# Designing a minibinder for a muconolactone isomerase domain-containing protein

Target sequence: MNFTLPLLMTLLPAAVIAQSQSGATSGMTNPPVPKTTEVLVIETPKQGVTFQQIIAVMPDEVRATAQLYLDGKIRQWYSRGDGRGVVFIIDATSEDEAKAIVESLPLSKQQLLDHQYVALGPFMPLRMLIGPAAQR

Starting binder: MSVLEQAKILKEILEEFYERGYITKEEKKEFIRGLLAAHEAATNPEVKLKLSFVILVMAMLPPSEYNIGIGYLDEIIEILEEEQ

Computed backbone of the complex, before any changes:
């Protein structure tokens, strides 16, 4: 019997005024986003890829990633805590730039990996989230 | 400097990291540079393969496990001494 303590998520339905008929977008706003200063890349072996397929490429892969690390293109290098691959923090200003860097590597060229990309930037100031009255 | 001499120097350095139980970010970068240079200089495919595994040790394992990398460097030294 598996049980996990559910994290109680506050279900706050967004009060969004949806007006679909006129193309008028006054009820739709884009939240501000930070400038991208690095990209998180999560690598996972594709379904059906064997350990033997990975290890056969690993000598070339590790040298190529080590060179990117020395060049500063890989800022941080982690094993995933779930044992299913690696995580990179890439010196890039867009997901497309990070994709060009990472997917040039040997394992990716052989189509052995899936990638997830998350663009990251500076923490948004608390003032932007709460408004000008918030002080500490 | 021969690949044999490079491997002996790399082994002494890695033994120091292993014994003291930590490595700084700059020390790791310099050590990896040394491994890549030795790999470039080496011509024996088995030596080149083992150098790549030492790089893997540096990438994936903590200093308390660097004895694994030292073992690969011992094997590299043995191979190269037999070639002389």
């Amino acid at each position: 019997m598996n049980f996990t303590l559910p994290l109680l998520m506050t279900l706050l339905p967004a009060a969004v005024i949806a007006q679909s008929q006129s193309g008028a977008t006054s009820g739709m706003t884009n939240p501000p986003v930070p400038k991208t200063t690095e990209v998180l890349v999560i690598e996972t072996p594709k379904q059906g890829v064997t350990f033997q397929q990975i290890i056969a490429v690993m000598p070339d892969e590790v040298r190529a990633t080590a060179q990117l690390y020395l060049d500063g293109k890989i800022r941080q290098w982690y094993s995933r805590g779930d044992g299913r691959g690696v995580v990179f923090i890439i010196d890039a200003t867009s997901e497309d730039e990070a994709k060009a860097i990472v997917e040039s590597l040997p394992l990716s060229k052989q189509q052995l990996l899936d990638h997830q990309y998350v663009a990251l930037g500076p923490f948004m100031p608390l003032r932007m989230l709460i408004g000008p009255a918030a002080q500490r | 400097m021969s690949v044999l001499e490079q491997a002996k120097i790399l082994k002494e350095i890695l033994e120091e990291f292993y014994e003291r139980g930590y490595i700084t970010k700059e020390e790791k970068k310099e050590f990896i540079r040394g491994l890549l240079a030795a790999h470039e200089a080496a011509t024996n495919p088995e030596v080149k393969l083992k150098l790549s595994f030492v790089i893997l040790v540096m990438a994936m394992l903590p200093p308390s496990e660097y004895n694994i990398g030292i073992g690969y460097l011992d094997e590299i030294i043995e191979i190269l001494e037999e070639e002389q």

All structures here are computed rather than measured, as is every gain, loss or tie in binding.

## Candidate 1

Problem: What would you expect the binder swaps K25E (helix 2) and S52D (helix 3) to do to binding?

Solution: They are predicted to strengthen it. E25 hydrogen-bonds to target Y69, which K25 only grazes. D52 replaces serine's hydrogen bond to target R63 with a salt bridge, pairing opposite charges, and rests against target P59 and V62. Either swap could be responsible, and both enter the incumbent, the best design so far.

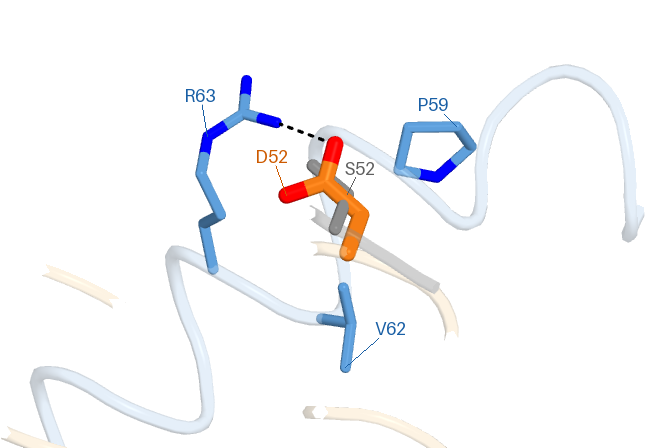
S52D beside target P59, V62 and R63, with the old side chain gray, the new one orange and target residues blue. Throughout, dashed lines are the polar contacts of just the one model drawn; the text counts only contacts that most of the models share.

## Candidate 2

Problem: Do A59G (helix 3) and L61G (loop) make the binder less effective?

Solution: No, it is predicted to be more effective. A59 leans on target W77, whereas G59 forms a backbone hydrogen bond to it, perhaps because losing the methyl group allows a closer approach. Binder I32 loses a contact with W77, and position 61 has no stable target contact either way. Both swaps carry forward.

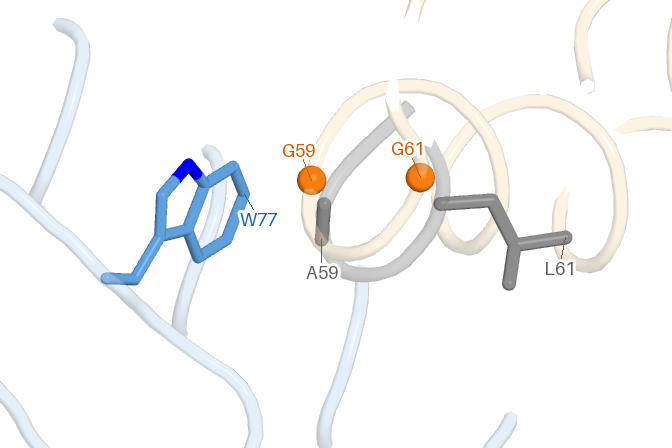
A59G and L61G, with target W77.

## Candidate 3

Problem: Compared with the incumbent, does the I32K, G59K version bind better?

Solution: No, predicted binding declines sharply, and no reliable complex emerges. Lysine may be a poor substitute where helix 2's I32 meets target Y69 and L70, or too bulky beside target W77. The incumbent stays.

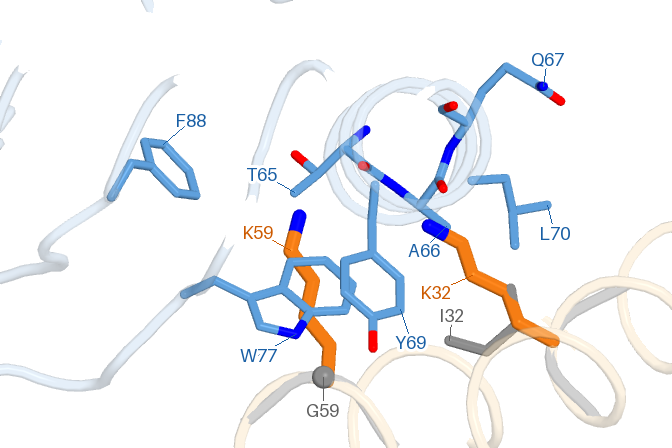
I32K and G59K overlaid on the incumbent's pose, near target Y69, L70 and W77.

## Candidate 4

Problem: What, if anything, should R33I and H39Y in helix 2 do to binding?

Solution: They are expected to weaken it. Binder position 33 still touches target L70, and 39 still hydrogen-bonds to target R63, so the contacts do not explain the loss. Neither swap is kept.

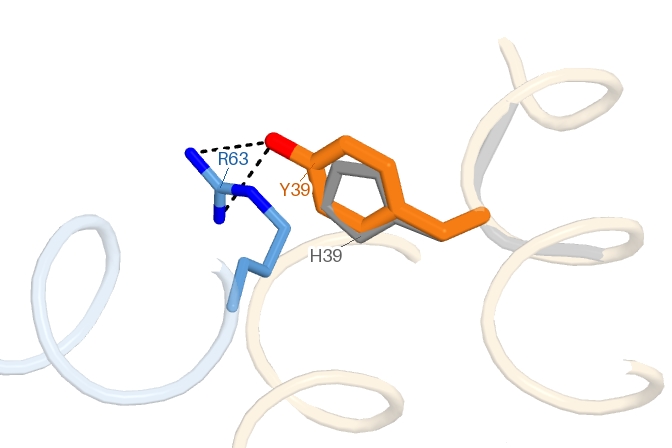
H39Y beside target R63, with the old binder overlaid on the new pose.

## Candidate 5

Problem: Do A7V (helix 1) and H39N render the binder less effective?

Solution: No, it is modelled as about equally effective. Binder position 7 has no lasting target contact. N39 gives up histidine's hydrogen bond and only brushes target R63, suggesting that this bond is dispensable. The incumbent stays.

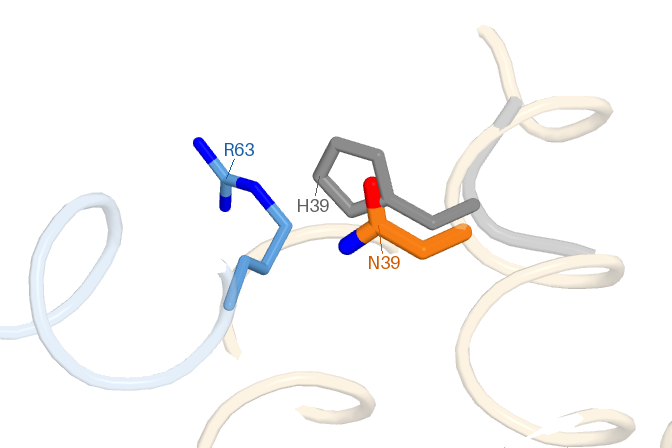
H39N beside target R63.

## Candidate 6

Problem: Does pairing A7V with the loop swap I23V improve on the incumbent?

Solution: No, computed binding is on a par. Both are modest hydrophobic changes at positions that never steadily engage the target. Neither is adopted.

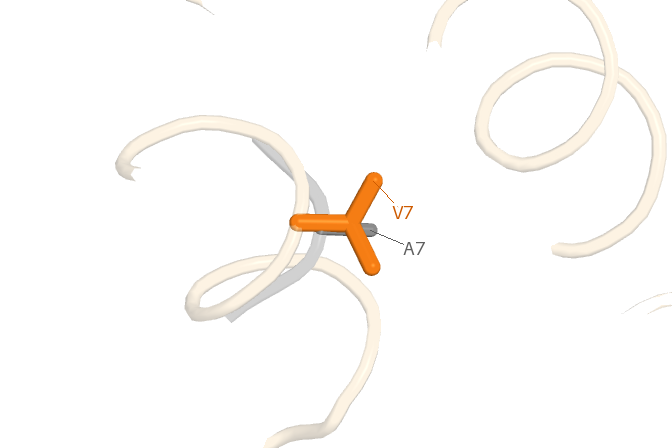
A7V, with no target residue close enough to draw.

## Candidate 7

Problem: What would you expect from A37E (helix 2) and V57I (helix 3)?

Solution: Predicted binding hardly changes. Neither position holds on to the target before or after, which may be why the added charge and bulk matter little. The incumbent stays.

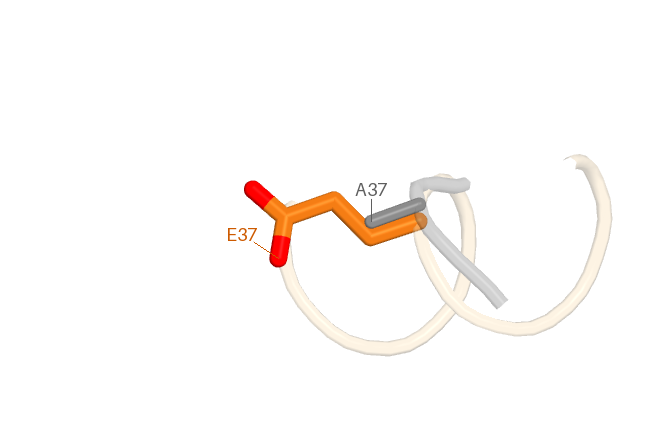
A37E, with no target residue close enough to draw.

## Candidate 8

Problem: Do R33I and D52Y make the binder less effective?

Solution: Yes, far less effective by prediction, and its placement becomes uncertain. R33 had touched target L70, and D52 had paired with target R63. Bulky, uncharged tyrosine cannot make that salt bridge, a plausible part of the loss. Both swaps are dropped.

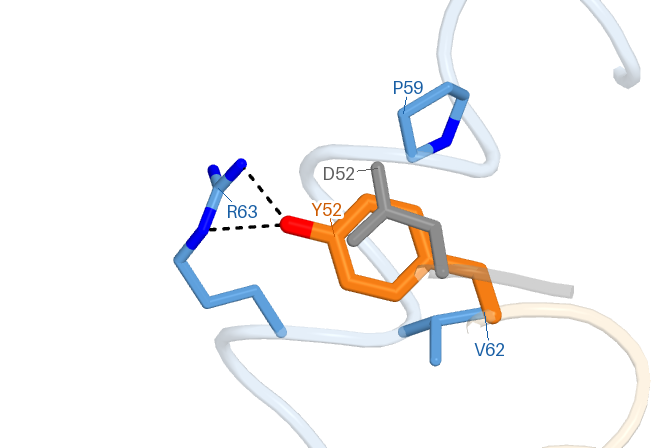
D52Y with target P59, V62 and R63.

## Candidate 9

Problem: Does the R33D, H39Y version bind better than the incumbent?

Solution: No, computed binding falls steeply, although contacts with target L70 and R63 persist. Only binder position 33 differs from candidate 4, so aspartate appears costlier there than isoleucine. Perhaps a short, charged side chain is a poor neighbor for hydrophobic L70. The incumbent stays.

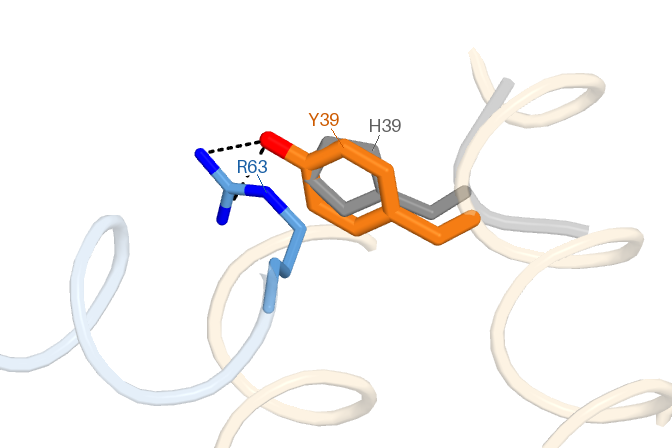
H39Y beside target R63.

## Candidate 10

Problem: How would you expect I55F and G59L in helix 3 to affect binding?

Solution: They are predicted to weaken it greatly. F55 keeps isoleucine's contact with target V62 and adds R63 and A66. L59 retains the backbone bond to target W77 while pressing against it, V62 and T65. However, binder L36 loses target R63, and binder M60 loses target S79, suggesting that the extra bulk displaces the binder. Neither swap is kept.

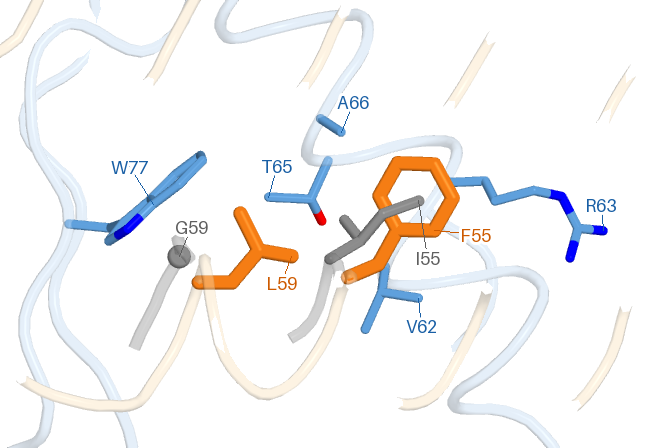
I55F and G59L among target V62, R63, T65, A66 and W77.

## Candidate 11

Problem: Do D52A and G59F leave the binder less effective?

Solution: Yes, it is modelled as much less effective. A52 still touches target P59 but loses the salt bridge to R63. F59 lies against target A66 and W77 without glycine's backbone bond. Binder H39 also loses its bond to target R63, and binder M60 leaves target S79. Lost charge and added bulk may both contribute. The incumbent stays.

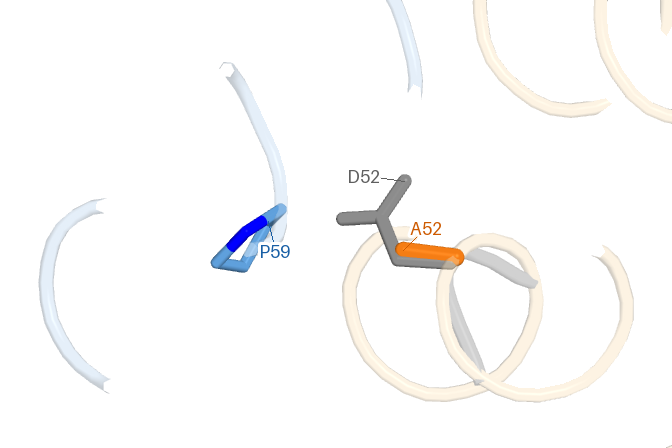
D52A beside target P59, with the old binder overlaid on the new pose.

## Candidate 12

Problem: Do I32Y and L36V in helix 2 improve on the incumbent?

Solution: No, predicted binding is far weaker, with no dependable arrangement to inspect. Tyrosine may crowd the spot where I32 meets target Y69 and L70, while shorter valine may not reach target R63 as L36 does. Both are discarded.

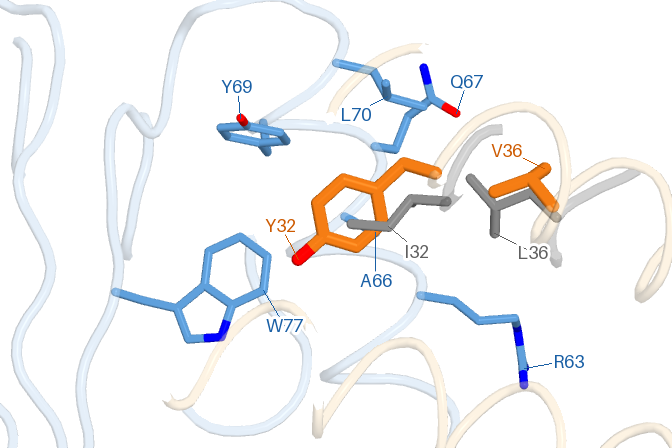
I32Y and L36V near target R63, Y69, L70 and W77.

## Candidate 13

Problem: What should I32A and D52R do to binding strength?

Solution: They are expected to reduce it severely, and the complex cannot be modelled confidently. Alanine offers less hydrophobic surface to target Y69 and L70, and arginine would probably repel target R63, which D52 attracts. The incumbent stays.

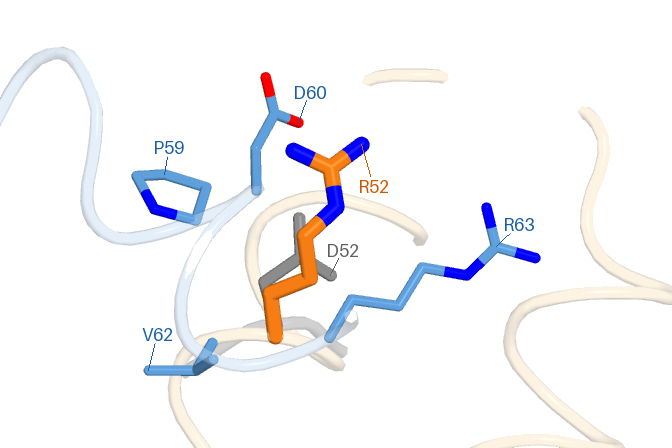
D52R with target P59, D60, V62 and R63.

## Candidate 14

Problem: Is the binder less effective with D52I and I55N?

Solution: Yes, it is predicted to be far less effective, and its position is unclear. The swaps remove the charge facing target R63 and put a polar amide where I55 meets hydrophobic target V62. Either mismatch could matter, and neither swap is kept.

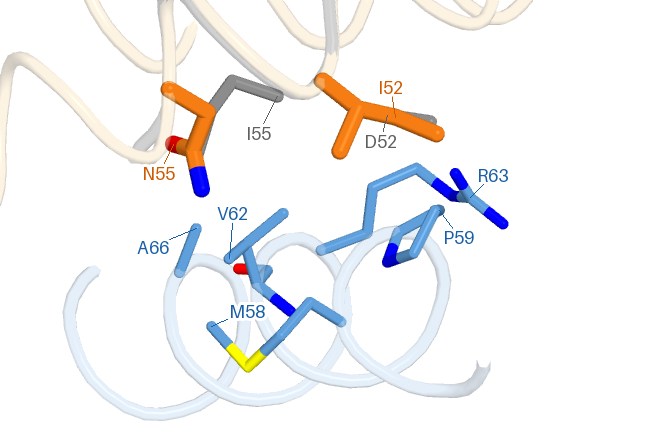
D52I and I55N overlaid on the incumbent's pose, near target P59, V62 and R63.

## Candidate 15

Problem: Does the version with K29R and R33Y in helix 2 outdo the incumbent?

Solution: No, computed binding declines. Binder position 29 still meets target Y69 and L70, 33 still meets L70, and binder I32 regains target W77. These contacts leave the decline unexplained. The incumbent stays.

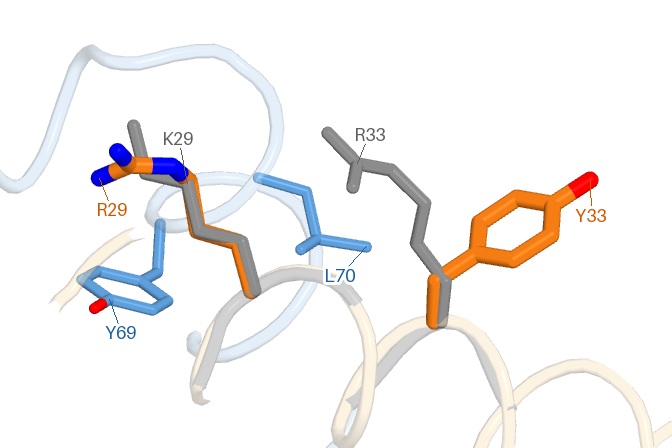
K29R and R33Y beside target Y69 and L70, with the old binder overlaid on the new pose.

## Candidate 16

Problem: What effect would you expect from K28Q and I32R in helix 2?

Solution: Predicted binding drops heavily, leaving no trustworthy complex. In the incumbent, K28 lies against target Y69, and I32 against Y69 and L70. Arginine's charge may suit that largely hydrophobic patch poorly, though K28Q could contribute too. Both are dropped.

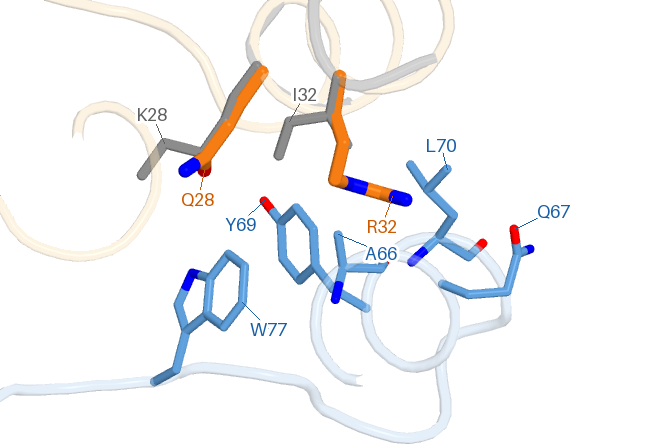
I32R and K28Q overlaid on the incumbent's pose, near target Y69, L70 and W77.

## Candidate 17

Problem: Do K29N and D52I render the binder less effective?

Solution: Yes, much less effective by prediction. Shorter N29 keeps target L70 but loses Y69. I52 touches target P59 and V62 without the salt bridge to R63, and binder H39 loses its hydrogen bond to R63 as well. A new contact between binder M60 and target W77 apparently cannot compensate. The incumbent stays.

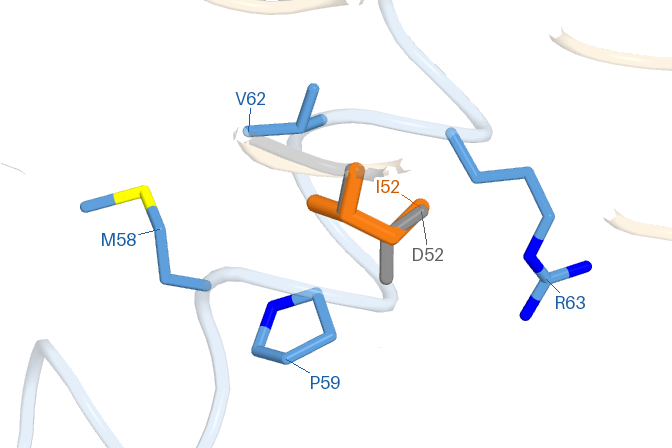
D52I near target M58, P59, V62 and R63, with the old binder overlaid on the new pose.

## The final design

The best design is candidate 2, carrying K25E, S52D, A59G and L61G. It has a confidently modelled interface and is predicted to bind far better than the starting binder.

Final sequence: MSVLEQAKILKEILEEFYERGYITEEEKKEFIRGLLAAHEAATNPEVKLKLDFVILVMGMGPPSEYNIGIGYLDEIIEILEEEQ

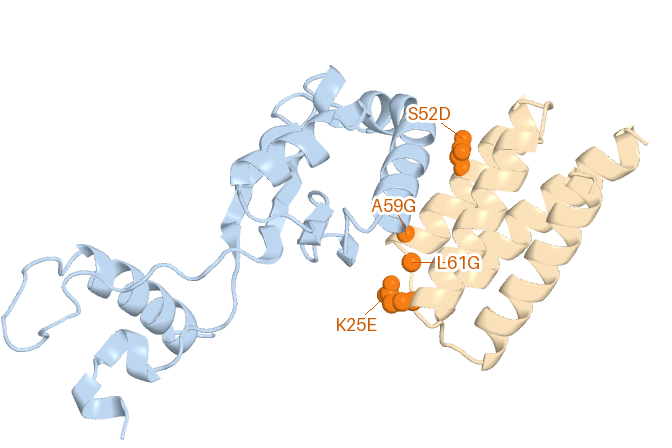
The final complex, with the target pale blue, the binder pale orange and side chains changed from the start as orange spheres.

## What this target wants

The predictions favor an interface carried by binder helices 2 and 3, though paired swaps make each single-position preference an inference. In helix 3, they favor acidic D52 against target R63, medium-sized hydrophobic I55 against target V62, and tiny G59 with its backbone bonded to target W77. Binder L49, L56 and M60, never varied, add packing against target P59, V62, S79 and V86.

In helix 2, they favor E25 hydrogen-bonding to target Y69, with hydrophobic I32 and the long side chains of K28, K29 and R33 covering target Y69 and L70. Binder L36 and H39 flank target R63, although asparagine appears tolerable at 39.

The predictions argue against removing the negative charge at binder position 52, adding bulk at 59, placing an aromatic or polar residue at 55, or replacing I32 with a charged, aromatic or very small residue. They also discourage replacing R33, especially with aspartate.